Mutating a nanobody against ribonuclease VapC

The surface this nanobody covered on ribonuclease VapC, from Verrucomicrobiota, was mostly helical: two stretches of helix, with neighboring loops and the edge of a strand. It offered an aromatic ring, several small polar side chains, a few charges and some exposed backbone. All structures and binding effects here were computed, not measured.

The target sequence: MTLIDTSAWIEFFRRKGDPAIKQWVARLISAGEAAYCCPVGFELKVGARPQELSAIETGLSFATRLPVEPAIWDAAADRHRHLKQKGITVPSSDLLIALTAVQFRASLLCRDQHFELIRANTDLPELRIDYR

The starting nanobody: QVQLQESGGGLVQAGGSLRLSCAASAANFSRYVMGWYRQAPGKERAAAAAAASAGSTWAADSVKGRFTISRDNAKNTVYLQMNSLKPEDTAVYYCAAKRPYSPGAFYWGQGTQVTVSS

A model of the two together, with the target as the first chain:
Amino acid sequence: MTLIDTSAWIEFFRRKGDPAIKQWVARLISAGEAAYCCPVGFELKVGARPQELSAIETGLSFATRLPVEPAIWDAAADRHRHLKQKGITVPSSDLLIALTAVQFRASLLCRDQHFELIRANTDLPELRIDYR
Amino acid sequence: QVQLQESGGGLVQAGGSLRLSCAASAANFSRYVMGWYRQAPGKERAAAAAAASAGSTWAADSVKGRFTISRDNAKNTVYLQMNSLKPEDTAVYYCAAKRPYSPGAFYWGQGTQVTVSS
């Protein structure tokens, strides 16, 4: 199972998105291996133009939607504070996404360097990143 | 359990049209997301169009504007209207169903051949 980050979903849905990402995400969907978590769904819908919502809703409905369990919110807050003390700023959603991937033992597909920073600086060696 | 049966395939000249149908035997058909996939010789099976249970749709860039997916929940049927057909649209077309937002495999039909000649 692969948790697909917002940055990779954007490439999949955009008409002129990266062809390699489009093919990879499409393959994950067809194999029943594609997942996203609720923060990713939120970011995609908030960022979408009205004409894009139909495609996003349809594509996400084929993927497994993973909940962000209550304990993950607390753990994300603790790790965000730790990173801030080190002078590292990442979006709060990236922490929720990373910790959810670990909890469900999913690989994380992303194009964002923030996840490597999270893994290196918050003791998450089990986070498997597929950086594209 | 979901069983899917495609129909409407055949031979058509480039520029022509075909309408594929997929009859589903499923309890709560309206809850499933439905899709049309295609597989050309020597290529991986790829999604062409999809329809969510709530009526939202998606189409691959290669067929956008030419292919239209629709569904009739009262008849447990999904359709693919294919217009302005090109030789590269030649493939076996498969109907697919999945429970939305859930883990698990797709349900697949047997496929129907579409051949577009020059």

Residues are numbered sequentially along each chain, not by an antibody scheme. In the starting model, the nanobody's V33, A50, K98 and F106 surrounded target F62. CDR2 lay along target S54 to T58, CDR3 reached target T64 and R65, and framework residue E44 formed a salt bridge with target R27. Each variant was built on the current lead, initially this design, and compared with it.

The first variant combined S56K in CDR2 with Y101V in CDR3, and computed binding went down sharply. S56 had hydrogen bonded to target E57 and T58. Y101 had rested against target Y36, L60, S61 and R65, pairing its backbone with the last two. The variant could not be placed reliably, so its contacts were unknown. Valine probably could not cover what the ring had, but the lysine may also have contributed.

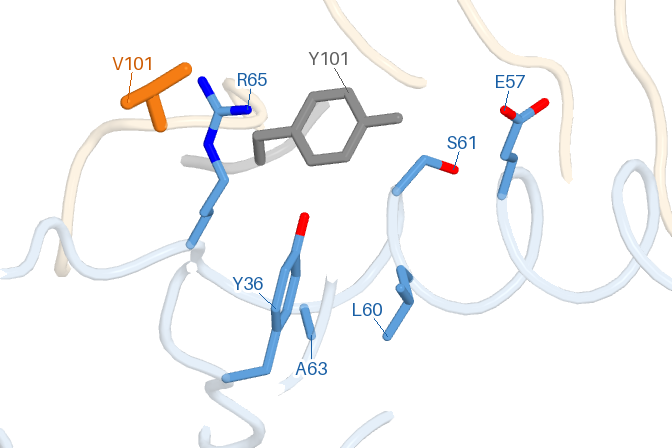
Y101V near target Y36, L60, S61 and R65, with the old side chain in gray, the new one in orange and target residues in blue. Throughout, dashed lines are the polar contacts of just the one model drawn; some don't hold up in repeat predictions, and the text doesn't count them.

A105G, in CDR3, was predicted to impair binding. Neither residue kept a steady contact with the target, so the contacts offered no explanation. Glycine may have made the loop too flexible.

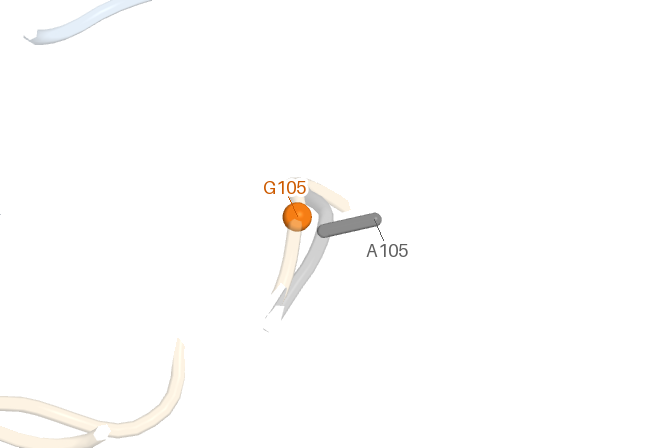
A105G, with no target residue close enough to be drawn.

For W58Y in CDR2 together with P100A in CDR3, the predicted effect was positive. Tyrosine lay against target A55 and T58 as tryptophan had, and alanine, like proline, only grazed target S61. Elsewhere, a salt bridge between the nanobody's D61 and target K22 disappeared. A smaller ring or a less constrained loop might have helped, but neither mutation was tested alone. This variant became the current lead.

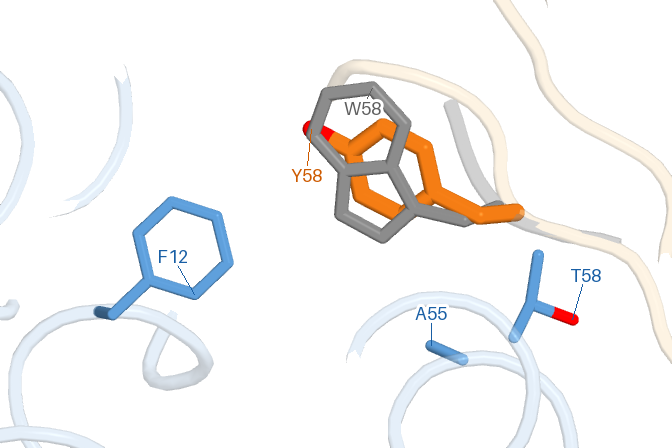
W58Y beside target F12, A55 and T58.

R99P in CDR3 was computed to be strongly unfavorable. The arginine had made only glancing contact with target S61, and the proline variant found no dependable position on the target. Proline restricts the backbone and removes its amide hydrogen, which may have distorted the loop carrying K98 and Y101.

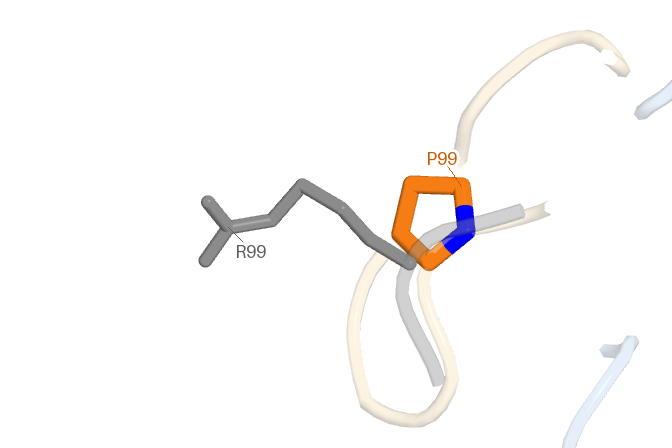
R99P laid onto the earlier design's pose, with no target residue close enough to be drawn.

With A100L, computed binding fell steeply. The alanine had sat at the fringe of target S61, and with leucine the model no longer settled on a binding mode. Since both proline and alanine had been accommodated here, the position seemed to need a compact side chain.

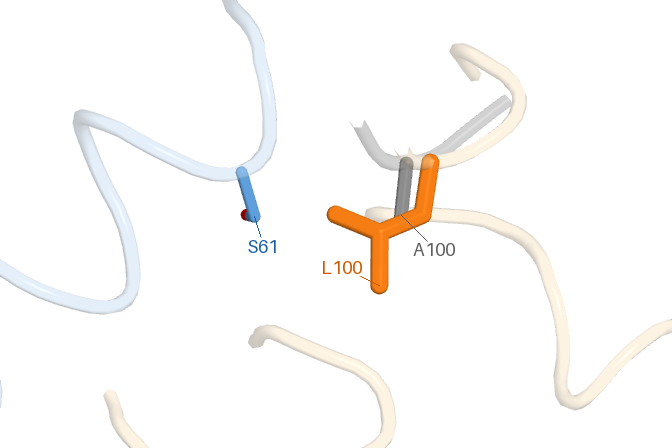
A100L laid onto the earlier design's pose, next to target S61.

Pairing G35T in CDR1 with S102I in CDR3 was predicted to impair binding severely. G35 had just reached target F62, and S102 had made a backbone hydrogen bond to target T64. No trustworthy complex emerged. Both new side chains branch close to the backbone, so crowding near F62 and strain in CDR3 were equally plausible causes.

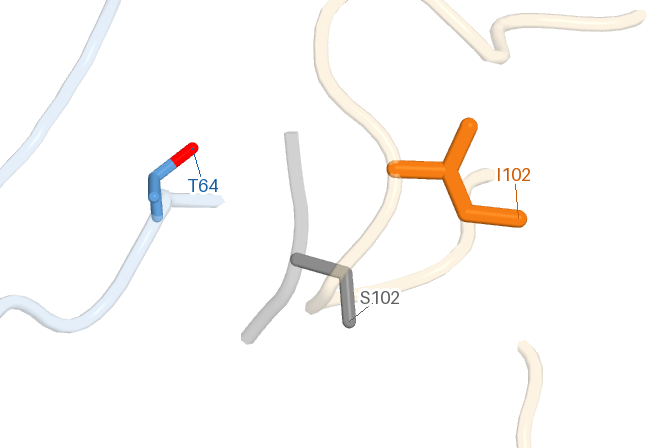
S102I laid onto the earlier design's pose, next to target T64.

The CDR3 mutations K98M and S102H had a large negative predicted effect. In the current lead, K98 lay against target F62 and hydrogen bonded to its backbone, while S102 held its bond to target T64. The variant's placement was uncertain. Methionine can mimic lysine's hydrocarbon stem but not its hydrogen-bonding tip, a possible cause that could not be separated from the histidine.

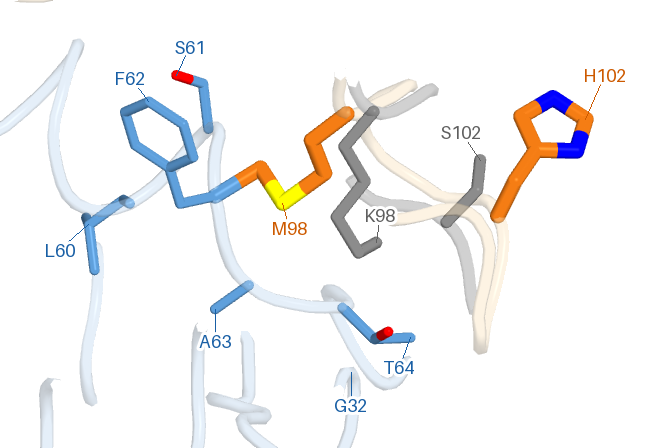
K98M and S102H among target G32 and L60 through T64.

A50S in CDR2 lowered computed binding. Serine touched target F62 just as alanine had, so the difference probably lay in chemistry. A hydroxyl beside a phenyl ring gives up water without gaining a good hydrogen-bond partner, whereas a methyl group suits that setting.

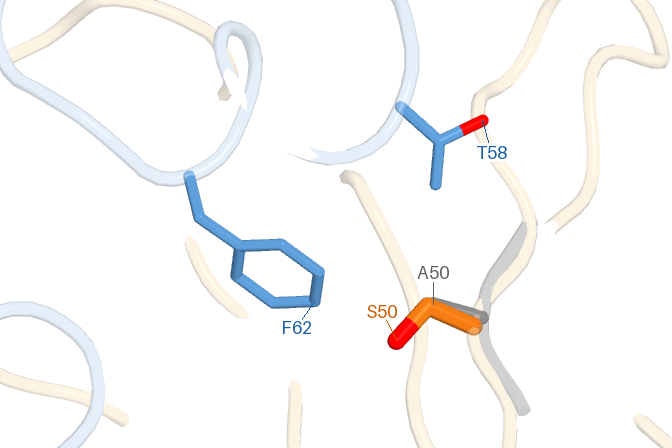
A50S beside target T58 and F62.

S102Q and F106L, both in CDR3, were together predicted to improve binding. Glutamine preserved the backbone hydrogen bond to target T64. Leucine stayed against target S30 and F62 but gave up phenylalanine's contact with I29. No new contact accounted for the gain, although a smaller hydrophobic residue may have fitted more easily beside F62. Both mutations were carried forward in the current lead.

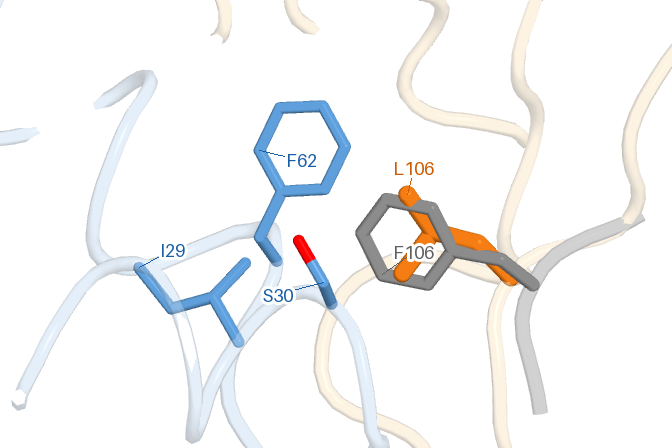
F106L near target I29, S30 and F62.

Computed binding went up with A52L in CDR2. Alanine had touched only target T58, while leucine also reached S61, a turn farther along the helix. The loop's hold on target S54 changed too, with the nanobody's G55 gaining a backbone hydrogen bond to it and S56 losing its packing contact. The longer nonpolar side chain probably filled spare room along the helix. This single mutation joined the current lead.

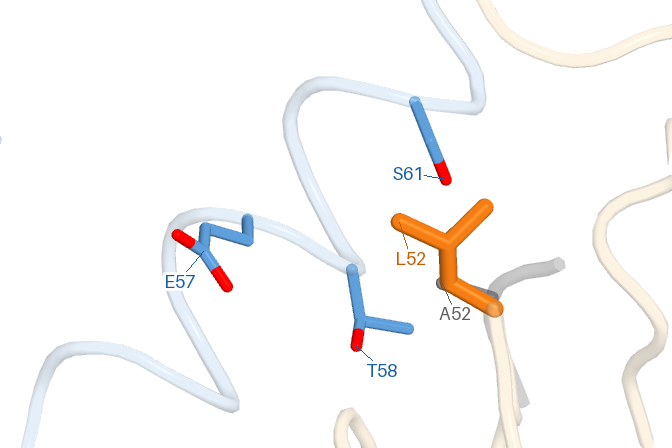
A52L alongside target E57, T58 and S61.

V33A in CDR1 with A105P in CDR3 left predicted binding about unchanged. Alanine retained valine's contacts with target S61 and F62, while proline lost the faint ones that A105 by then made with target S30, A31 and G32. The nanobody's K98 also lost its hydrogen bond to target F62, and L106 lost contact with that residue. These losses were either inexpensive or offset by something else, and the current lead stayed in place.

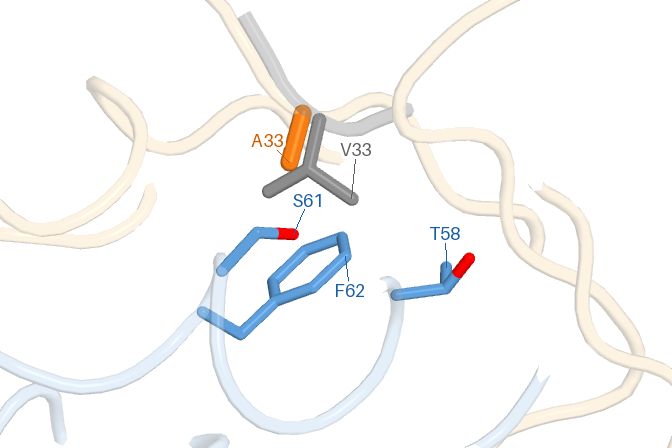
V33A near target T58, S61 and F62.

The combination of A50G in CDR2 and Y101E in CDR3 was computed to be highly unfavorable. Glycine lost alanine's contact with target F62 and only brushed T58. Glutamate kept the backbone pairing and contact with target S61 and R65, but exchanged packing against Y36 for a hydrogen bond and no longer reached L60. Among other shifts, the nanobody's G55 and K98 lost their hydrogen bonds, and its K64 came near the like charge of target R15. Reduced nonpolar contact at both mutated sites was a likely cause, and backbone pairing alone did not rescue the variant.

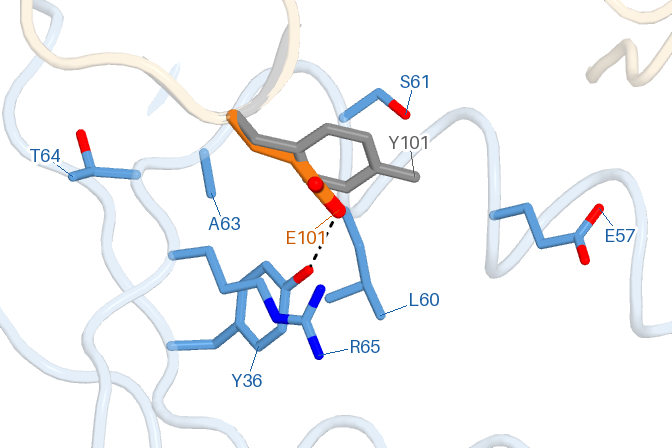
Y101E with target Y36, L60, S61 and R65 among its neighbors.

A51S and G55P, both in CDR2, had essentially no predicted effect. Serine remained as marginal to target T58 as alanine had been, and proline kept the backbone hydrogen bond to target S54. That bond evidently did not require glycine, but neither mutation was kept.

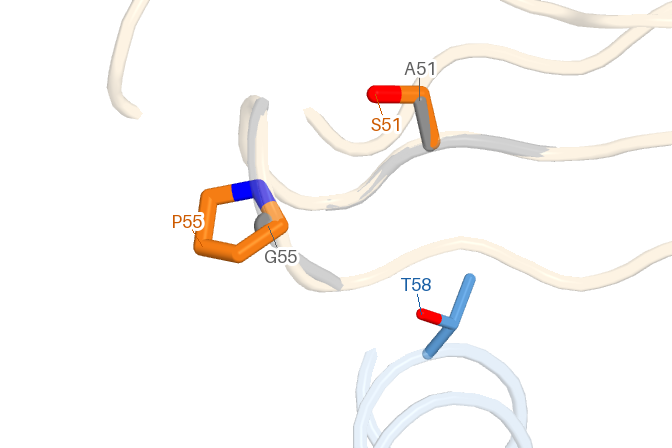
G55P and A51S, shown with target T58.

For P103Q and G104S in CDR3, the predicted effect was negative. Glutamine still lay against target T64, and serine, like glycine, only skimmed target G32. In CDR2, S56 traded its hydrogen bond to target E57 for new ones to S54 and T58. With the local contacts so similar, the loss may have come from replacing a proline-glycine pair, which is well suited to shaping a turn.

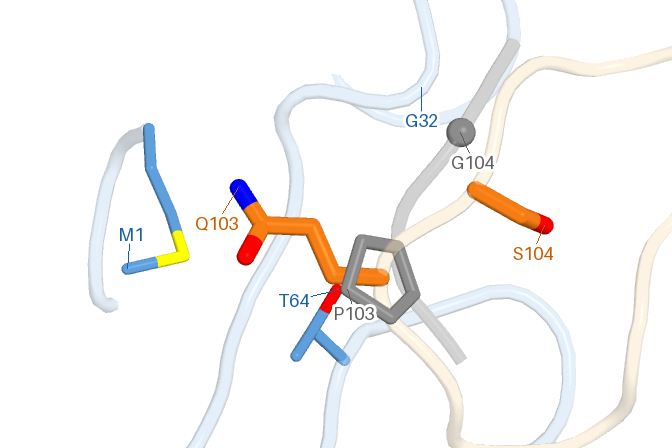
P103Q and G104S near target M1, G32 and T64.

Q102G in CDR3 sent computed binding far down. In the current lead, the glutamine made only slight contact with target A63 and T64, and the glycine variant had no reliable docked structure. Serine and glutamine had both been tolerated, so side-chain length seemed secondary. Glycine may instead have loosened the backbone next to Y101.

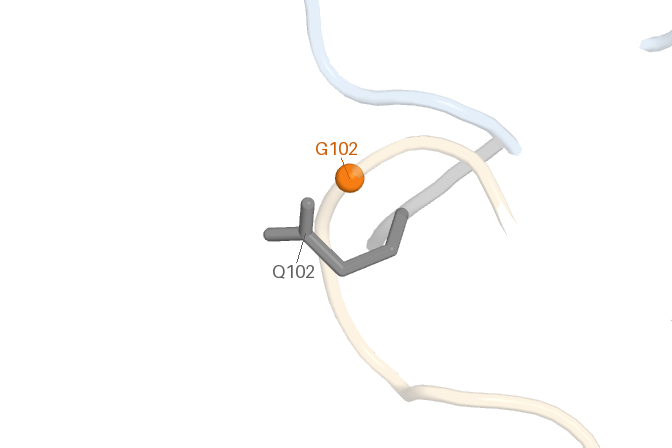
Q102G laid onto the earlier design's pose, with no target residue close enough to be drawn.

A51N in CDR2 with K98I in CDR3 was predicted to impair binding greatly. A51 had been peripheral to target T58, whereas K98 had both lain against target F62 and bonded to its backbone. The model could not position this variant with confidence. As with methionine, a nonpolar replacement for the lysine accompanied a large loss, though the bulkier asparagine could have been responsible too.

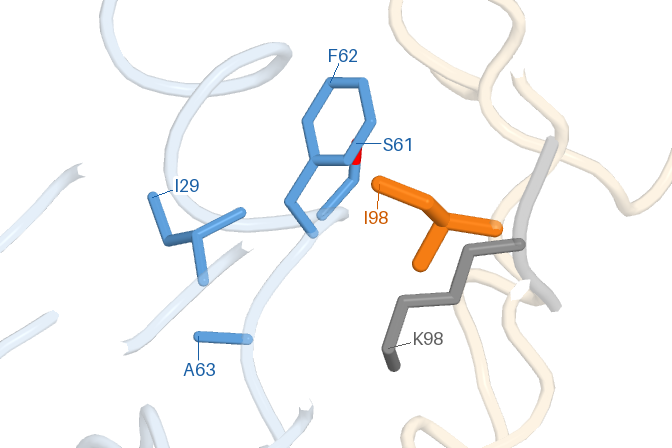
K98I laid onto the earlier design's pose, near target I29, S61, F62 and A63.

The best design overall carried A52L, W58Y, P100A, S102Q and F106L. Its predicted binding was far better than that of the start, and its interface was modelled with confidence.

Its sequence: QVQLQESGGGLVQAGGSLRLSCAASAANFSRYVMGWYRQAPGKERAAAAAALSAGSTYAADSVKGRFTISRDNAKNTVYLQMNSLKPEDTAVYYCAAKRAYQPGALYWGQGTQVTVSS

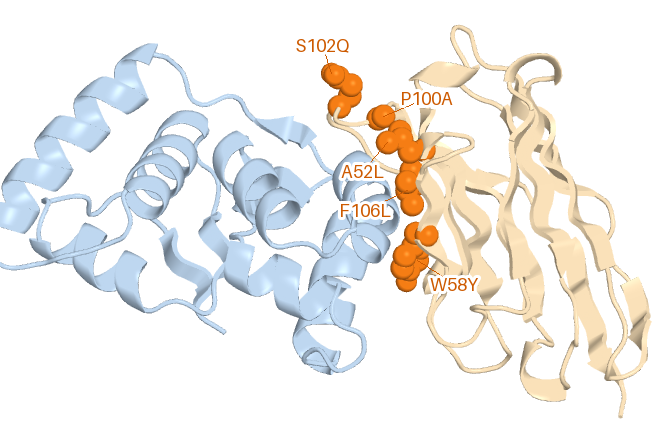
The final complex, with the target in pale blue, the nanobody in pale orange and side chains that differ from the start as orange spheres.

Against this target, the predictions favored a close nonpolar fit around F62, supplied by the nanobody's V33, A50, L106 and the stem of K98. Alanine did better than serine at position 50. Along the target helix from S54 to S61, they favored leucine at nanobody position 52, the only gain traced to a single mutation, with an aromatic residue at 58 and hydrogen bonds from G55, S56 and T57. The best design also kept nanobody Y101 across target Y36, L60, S61 and R65, P103 against target T64, and the salt bridge from E44 to target R27. Every variant replacing K98 or Y101 fared much worse, though each carried a second mutation.

The predictions also favored preserving the shape of CDR3, even where it scarcely met the target. That meant a compact residue at nanobody position 100 and serine or glutamine at 102. It also meant avoiding proline at 99, glycine at 102 or 105, and the joint replacement of P103 and G104.